# Shaping a nanobody against ribosomal protein bL9

A glycine, flanked by a leucine and an isoleucine, marks a loop at the end of a helix in bL9, a protein of the bacterial large ribosomal subunit. This loop and the nearby helices form the target site for a 126-residue nanobody. Every structure and outcome here is a computed view of the interface, with no laboratory measurement behind it.

Target sequence: MKVVLLENVKKLGKVGDVVNVSDGYAANFLFPRKLAQVATPDILKRVEQIKVNKAKSEKEEMNKLTELSRSIKDEKIVISAKAKGEKLFGSIDAGAIAKEIKNQLGIEIGRENIKLESPIKEIGEKKINIEFLKNIKTNIIVEVREEK

Starting nanobody: QVQLVESGGGPVEAGGSLRLSCAASGRIDDKNIFAWFRQAPGKEREFLSVLHWPTGYASIADSVKGRFTMSRDPAKITVYLQMNGLKPEDTAVYYCAARAFGAGRGIARPDSYADWGQGTQVTVSS

The predicted pose of the binder on its target:
């Protein structure tokens, strides 16, 4: 029989998928656990509306992140750190950068969004890549100054 | 220069809600950020929230997170502070402020903001 999945079901499909299953599998496993429903026209219409609404919400979020990434591109943050000459006593990692992005730019991002191959250990400017999603990328300038 | 005019303050009972407005005019560009501060009698100005004007992205100080939200209306060139679950300790003059983005100074620092409104009084009674 044709059923529409109400939840993700391992090895069968994702929520909203229309799949053919044996009548016994539907009746004895899927329906009692509320994992699927008979694929009636009314159910299919309702599932399609849920998919449309979800896609709209995701598109709106993507648009906001894209606008934000354009607005912050090449913006500078300044981090003061103790140094001897050009070498820092410590280092500046992604977590510290994320904290200063919030403090100086008012943008909340996670350390996982900051693409830093190794901690910053020197005075100067460094271009730091930021990825919100795989296809939404930007950068900032981190200027490290000696603490006075 | 950005001119800022706050409104929507007044008396409110504890547990109540208010929405403050800050109407902006003058030179507003794609680098502007707006902030809400408050100042209780005998205290320093306290940072509450910041909004990135071009995108509407907003961030709220931890002290009021969950009760206050910041938003904008681009057509009216206005930012808002929605305040819910008000307490007597929220009694203060509330200020709207504006600055350019990316100045290398902390967004919670009042001295980093060039333009300020006159303030609107919020009074929360028991």
């Amino acid at each position: 029989m044709k059923v529409v999945l109400l939840e993700n079901v391992k090895k069968l499909g994702k929520v909203g998928d229309v799949v053919n299953v044996s009548d016994g599998y539907a009746a004895n496993f899927l329906f009692p656990r509320k994992l699927a429903q008979v694929a009636t026209p009314d159910i299919l219409k309702r599932v399609e509306q849920i998919k449309v609404n979800k896609a709209k919400s995701e598109k709106e979020e993507m648009n906001k992140l894209t606008e934000l990434s354009r607005s912050i591109k090449d913006e500078k943050i300044v981090i003061s750190a103790k140094a001897k000459g050009e070498k820092l006593f410590g280092s500046i990692d992604a977590g510290a950068i994320a904290k200063e992005i919030k403090n100086q730019l008012g943008i909340e991002i996670g350390r996982e969004n900051i693409k830093l191959e190794s901690p910053i250990k020197e005075i100067g400017e460094k271009k730091i890549n930021i990825e919100f999603l795989k296809n939404i990328k930007t950068n900032i300038i981190v200027e490290v100054r000696e603490e006075k | 220069q950005v001119q800022l005019v706050e409104s929507g303050g007044g008396p409110v009972e504890a547990g109540g809600s208010l929405r403050l407005s800050c109407a902006a005019s003058g030179r507003i560009d794609d680098k502007n950020i707006f902030a809400w501060f408050r100042q209780a009698p005998g205290k320093e100005r306290e940072f509450l929230s910041v909004l990135h004007w071009p995108t509407g992205y907003a961030s709220i100080a931890d002290s009021v997170k969950g009760r206050f939200t910041m938003s904008r209306d681009p057509a009216k060139i206005t930012v808002y502070l929605q305040m819910n679950g008000l307490k007597p300790e929220d009694t203060a003059v509330y200020y709207c402020a504006a600055r350019a983005f990316g100045a290398g100074r902390g967004i919670a620092r009042p001295d980093s903001y060039a333009d300020w409104g006159q303030g609107t009084q919020v009074t929360v009674s028991s």

Residues are numbered sequentially along each chain, without an antibody numbering scheme. Mutations are always in the binder, mostly in its binding loops CDR1, CDR2 and CDR3. Each candidate is built on and compared with the incumbent, the best design so far.

## 1. V50R and G106V

Binder Val50 in CDR2 grazes target Gly106, while the binder's own Gly106 in CDR3 brushes target Asn103 and Gln104. Does this candidate outperform the incumbent at binding?

Prediction: No, it underperforms. No reliable pose emerges. A long, charged arginine may crowd the target loop, though either mutation could be responsible.

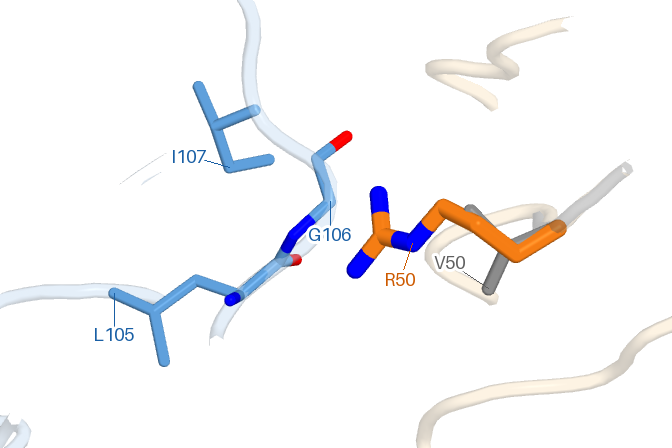
V50R laid onto the earlier pose near target Leu105, Gly106 and Ile107, with the old side chain gray, the new orange and target residues blue. Here and below, any dashes link polar atoms that lie close in one sampled model; the text counts only contacts that most of the models share.

## 2. Y57F and S59G

In CDR2, Tyr57 rests against target Leu68 and Ile107 and hydrogen-bonds to the Glu108 backbone. Ser59 skims target Gly106. How would these mutations change engagement?

Prediction: They weaken it, and the placement becomes uncertain. Phenylalanine keeps the ring but lacks the hydroxyl, so a lost hydrogen bond may matter, as may glycine's added flexibility.

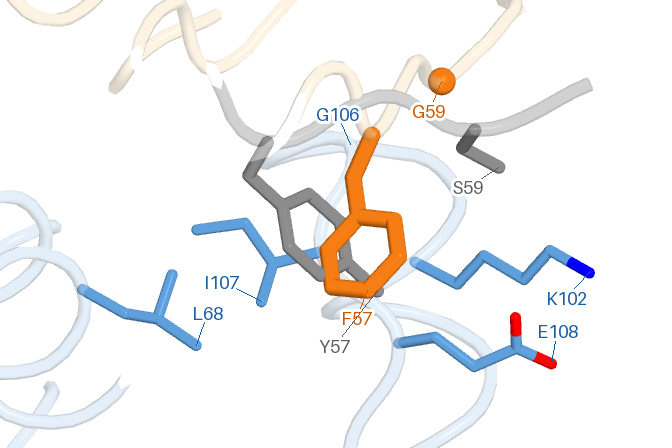
Y57F and S59G near target Leu68, Gly106, Ile107 and Glu108.

## 3. Y57N and S59A

The same binder pair changes: Tyr57, lying on target Leu68 and Ile107, and Ser59, beside target Gly106. Is this candidate the better binder?

Prediction: No, it is worse, with no dependable pose. Asparagine can hydrogen-bond but is probably too short and polar to cover those hydrophobic residues. Alanine's share is unknown.

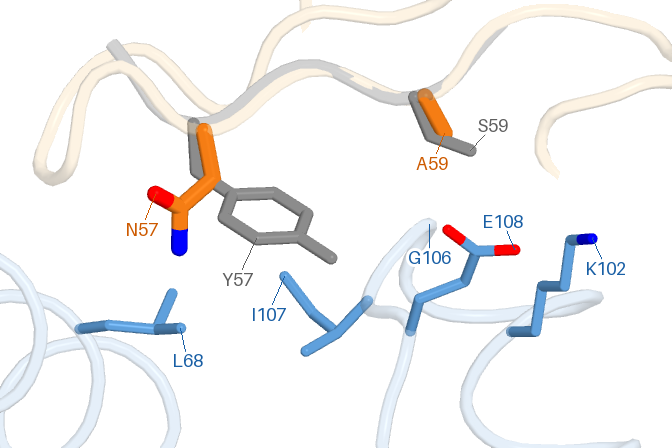
Y57N and S59A laid onto the earlier pose near target Leu68, Ile107 and Glu108.

## 4. R105T and G106D

In CDR3, Arg105 lightly touches target Gln104, and Gly106 grazes target Asn103 and Gln104. What is the consequence for binding?

Prediction: Binding is essentially unaltered. Both replacements make only glancing contact. Elsewhere, binder Tyr57 reaches target Lys64, Ser59 bonds to target Glu108, and binder Ile107 meets target Asn103, without net benefit. The starting design stays.

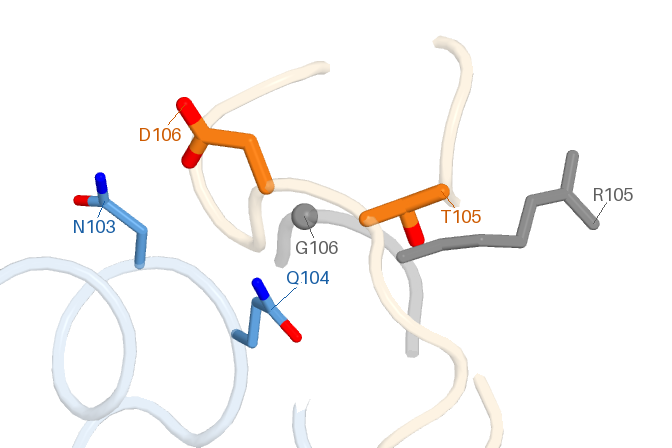
R105T and G106D beside target Asn103 and Gln104.

## 5. R99Y

Arg99 in CDR3 has no lasting contact with the target. Which binds more strongly, candidate or incumbent?

Prediction: The incumbent. The candidate finds no convincing pose, which direct contacts do not explain. Arginine may help hold CDR3 in shape.

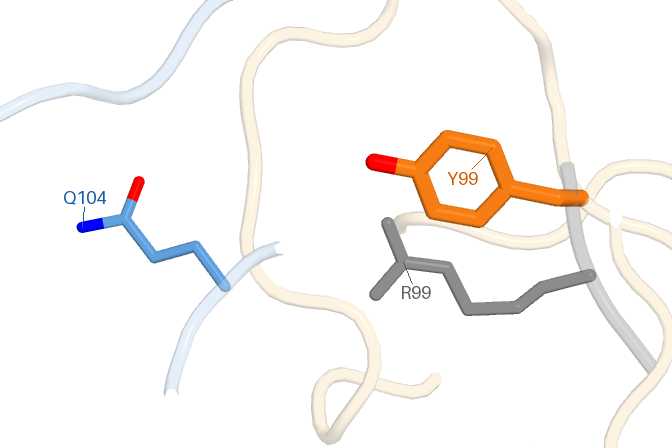
R99Y near target Gln104.

## 6. K31V and T55D

Lys31 in CDR1 forms a salt bridge with target Glu75 and bonds to the Ser71 backbone. Thr55 in CDR2 leans on target Glu67 and Leu68. Is this pair affinity-enhancing, affinity-reducing or neutral?

Prediction: Affinity-reducing, with no settled pose. Valine cannot form the salt bridge, and aspartate may repel target Glu67. Either could contribute.

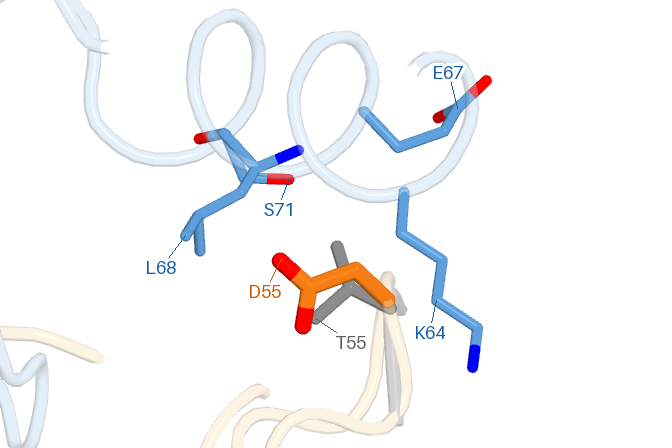
T55D laid onto the earlier pose near target Lys64, Glu67, Leu68 and Ser71.

## 7. F101L and I107V

In CDR3, Phe101 sits against target Ile72, Glu75 and Leu105. Binder Ile107 lies on target Leu105 and Gly106 and shares a backbone-to-backbone hydrogen bond with Asn103. Does this candidate outperform the incumbent?

Prediction: Yes, by a wide margin, and it becomes the incumbent. Leu101 keeps target Glu75 and Leu105 but loses Ile72, while Val107 preserves the old contacts. That does not explain the gain, though smaller hydrophobic side chains may let CDR3 seat more comfortably.

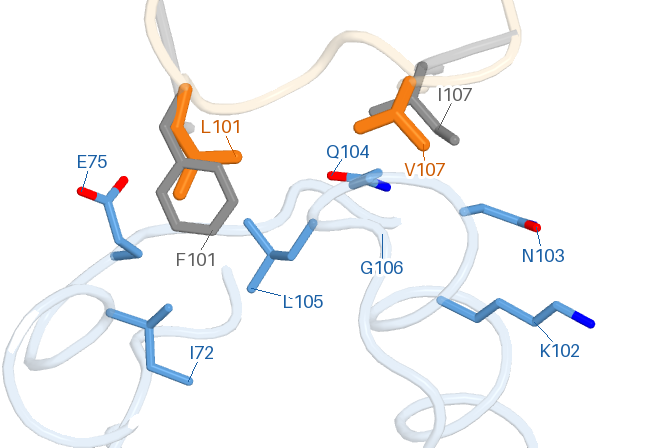
F101L and I107V near target Ile72, Glu75, Asn103 and Leu105.

## 8. L101F and A103E

Binder Leu101 contacts target Glu75 and Leu105, and Ala103, also in CDR3, rests on target Lys76. How would these mutations change engagement?

Prediction: They weaken it. Phe101 regains target Ile72, but Glu103 holds no stable contact despite the nearby lysine. The ring's bulk or the lost alanine packing could be the cost.

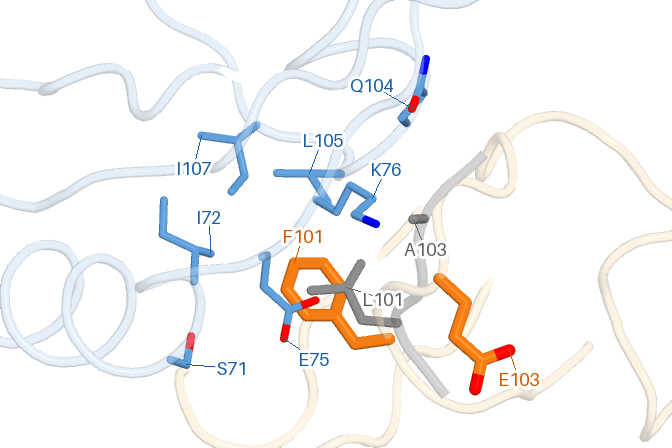
L101F and A103E near target Ile72, Glu75, Lys76 and Leu105.

## 9. L101Y and R105N

Binder Leu101 lies against target Glu75 and Leu105, while Arg105 just reaches target Gln104. Is this candidate the better binder?

Prediction: No, it is far worse and has no trustworthy pose. An earlier candidate tolerates losing Arg105, so suspicion falls on the bulky tyrosine, although asparagine is not cleared.

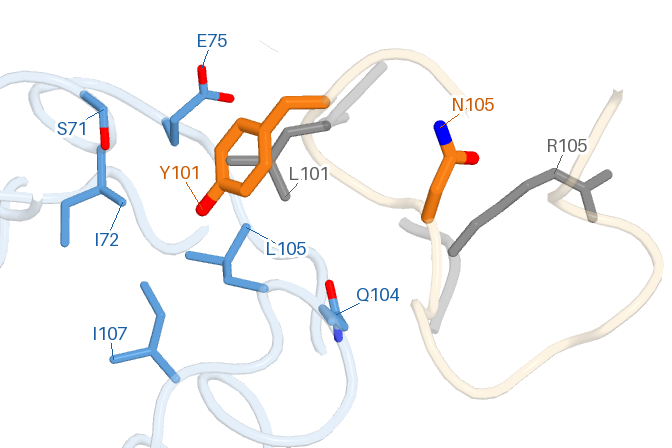
L101Y and R105N near target Ile72, Glu75, Gln104 and Leu105.

## 10. G104R

The backbone of Gly104 in CDR3 hydrogen-bonds to target Gln104. What does arginine here mean for binding?

Prediction: Greatly reduced binding. The bond disappears, Arg104 approaches target Arg145, and binder Ala103 leaves target Lys76. Charge repulsion and added bulk probably displace this turn.

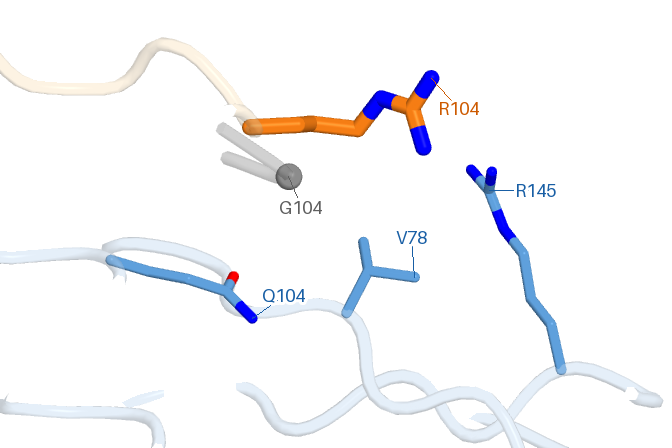
G104R near target Val78, Gln104 and Arg145.

## 11. H52L

His52 in CDR2 nestles against target Leu68 and Ile107 and bonds to the Leu105 backbone. Which binds more strongly, candidate or incumbent?

Prediction: The incumbent. Leu52 retains only target Ile107. Histidine seems to suit this spot because its ring both packs and hydrogen-bonds, whereas leucine can only pack.

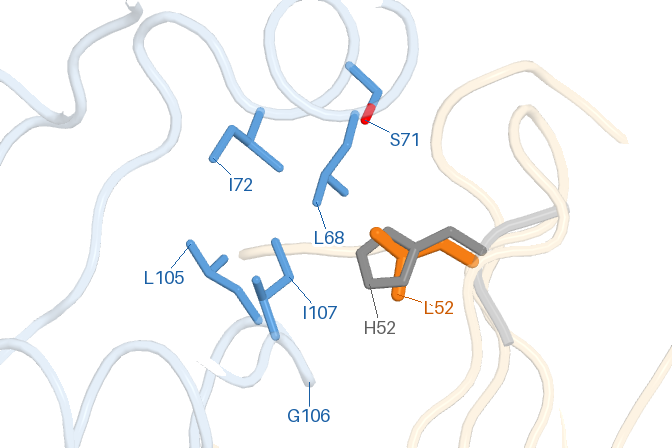
H52L near target Leu68, Leu105 and Ile107.

## 12. P54A and G106R

Pro54 in CDR2 makes no persistent target contact, and binder Gly106 only brushes target Asn103 and Gln104. Is this pair affinity-enhancing, affinity-reducing or neutral?

Prediction: Affinity-enhancing, and both mutations carry forward. Arg106 forms a salt bridge with target Glu100 and lies along Asn103, while Ala54 remains out of contact. Arginine's reach is a plausible cause, but an effect of alanine on loop shape cannot be excluded.

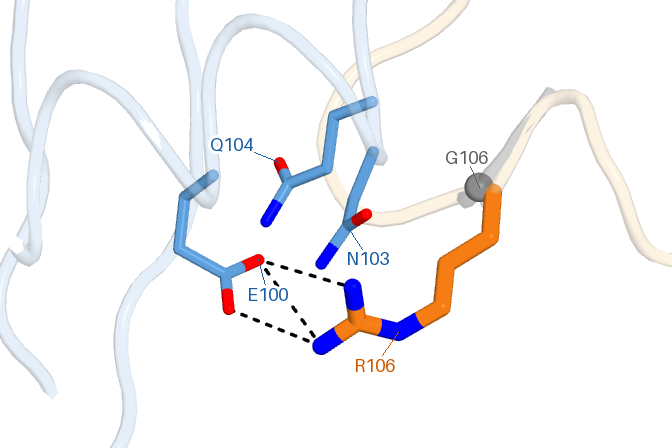
G106R beside target Glu100, Asn103 and Gln104.

## 13. L101G

Binder Leu101 covers target Glu75 and Leu105. Does a glycine here outperform the incumbent?

Prediction: No, it underperforms. Gly101 loses both contacts. Binder His52 now touches target Leu105 and Arg99 bonds to the target Gln104 backbone, but these apparently cannot replace leucine's packing.

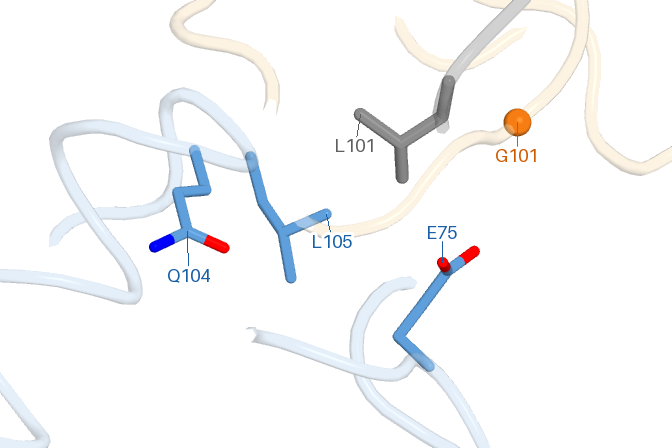
L101G near target Glu75, Gln104 and Leu105.

## 14. K31Q and R106Y

Binder Lys31 pairs with target Glu75. Arg106 pairs with target Glu100 and rests on Asn103. How would these mutations change engagement?

Prediction: They leave it about the same, so the incumbent stays. Gln31 only skims target Ser71 and Glu75, while Tyr106 hydrogen-bonds to target Glu100 and packs against it, Asn103 and Gln104. The ring's broader contact may offset the lost salt bridges.

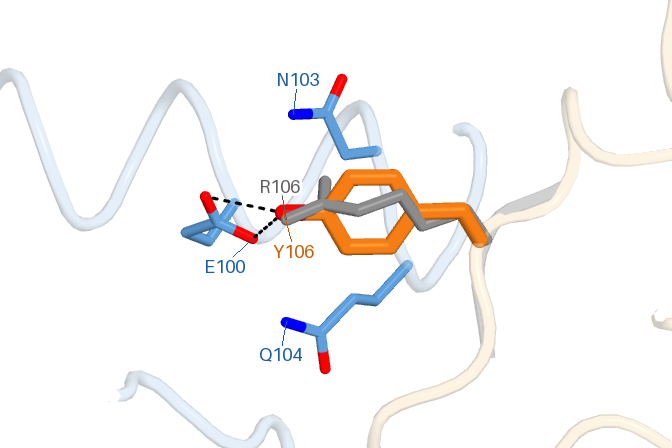
R106Y beside target Glu100, Asn103 and Gln104.

## 15. T55D and Y57S

Binder Thr55 now rests on target Ser71. Tyr57 still covers target Leu68 and Ile107 and bonds to the Glu108 backbone. Is this candidate the better binder?

Prediction: No, it is much worse, and its pose is unresolved. Serine probably leaves the hydrophobic patch uncovered, and aspartate again brings negative charge near target Glu67.

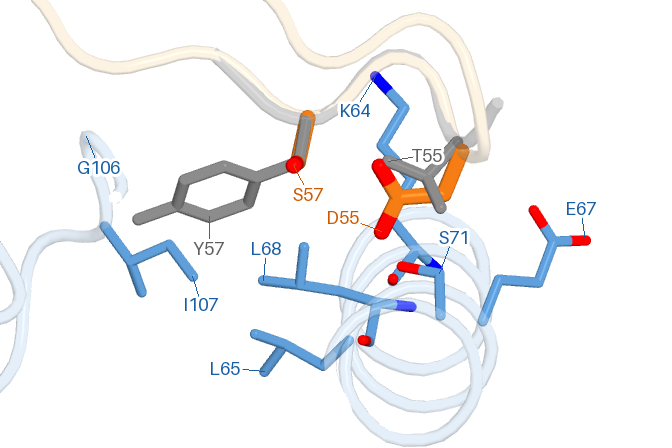
T55D and Y57S laid onto the earlier pose near target Glu67, Leu68, Ser71 and Ile107.

## 16. T55S

Binder Thr55, against target Ser71, loses a methyl group. What is the consequence for binding?

Prediction: Enhanced binding, making this the incumbent. Ser55 settles against target Lys64, Glu67 and Leu68. In CDR1, Lys31 bonds to the target Ser71 backbone, and Asp30 gains a salt bridge with target Arg70, though it also nears the like-charged Glu67. The slimmer side chain may let both loops fit the helix better.

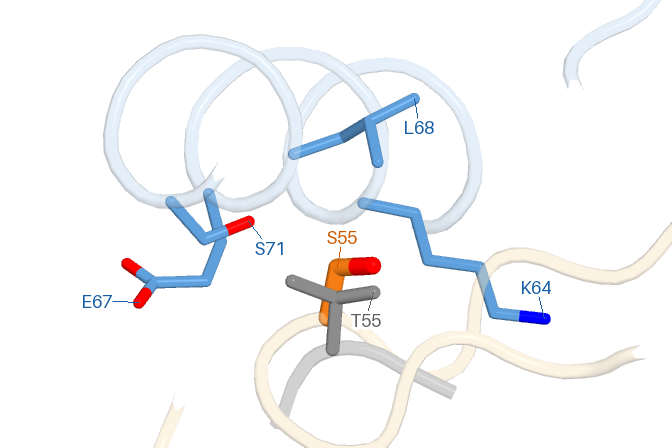
T55S beside target Lys64, Glu67, Leu68 and Ser71.

## 17. L101I and A103S

Binder Leu101 contacts target Glu75 and Leu105, and Ala103 leans on target Lys76. Which binds more strongly, candidate or incumbent?

Prediction: Neither; they look equivalent, and the incumbent stays. Ile101 keeps both contacts, while Ser103 only grazes target Lys76. Similar side-chain sizes probably preserve the fit.

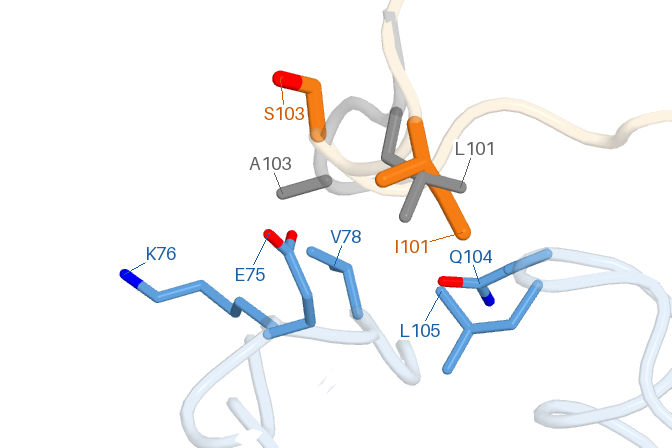
L101I and A103S near target Glu75, Lys76 and Leu105.

## 18. Y57T and V107T

Binder Tyr57 spans target Leu65, Leu68 and Ile107 and bonds to the Glu108 backbone. Val107 lies on target Leu105 and Gly106, sharing a backbone bond with Asn103. Is this pair affinity-enhancing, affinity-reducing or neutral?

Prediction: Strongly affinity-reducing. Thr57 reaches only target Lys64, and binder Ser59 switches its hydrogen bond from the target Gly106 backbone to Glu108. Thr107 keeps valine's contacts and adds a bond to the Asn103 backbone, so losing tyrosine is the likelier cause.

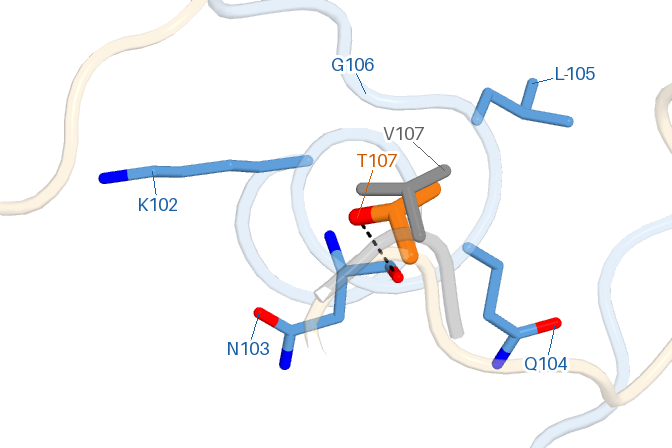
V107T near target Asn103, Leu105 and Gly106.

## What this target wants

The best design is candidate 16, carrying P54A, T55S, F101L, G106R and I107V. Its modelled interface is confident, and it is predicted to bind far better than the start.

Final sequence: QVQLVESGGGPVEAGGSLRLSCAASGRIDDKNIFAWFRQAPGKEREFLSVLHWASGYASIADSVKGRFTMSRDPAKITVYLQMNGLKPEDTAVYYCAARALGAGRRVARPDSYADWGQGTQVTVSS

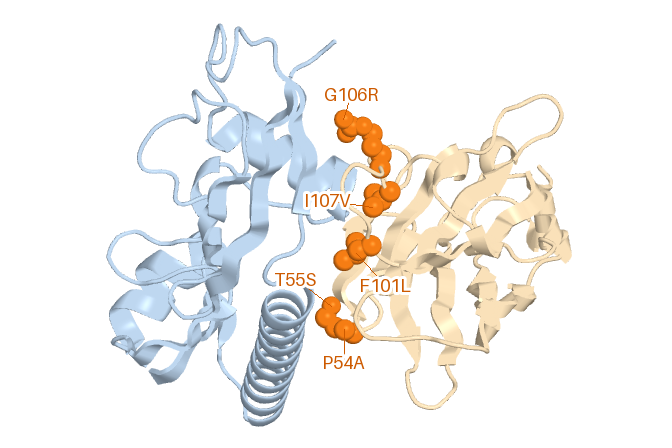
The final complex, with the target pale blue, the binder pale orange and side chains that differ from the start as orange spheres.

The predictions favor CDR2 residues that both pack and hydrogen-bond. His52 and Tyr57 cover target Leu68 and Ile107 while bonding to the target's backbone. Every candidate replacing either fares worse, though Tyr57 never changes alone. At binder position 55, serine is preferred to threonine.

In CDR3, they favor medium-sized aliphatic residues against target Leu105: leucine or isoleucine at 101, and valine at 107. Binder position 103 appears best kept small and 104 as glycine, while a long arginine or tyrosine at 106 can reach target Glu100. Around this core, binder Asp30, Lys31 and framework Lys65 pair with target Arg70, Glu75 and Glu108, respectively.

The predictions argue against binder Leu52, Tyr99, Gly101 and Arg104, each tested alone. Aspartate at 55 and aromatic rings at 101 also look unfavorable, though that evidence comes only from paired mutations.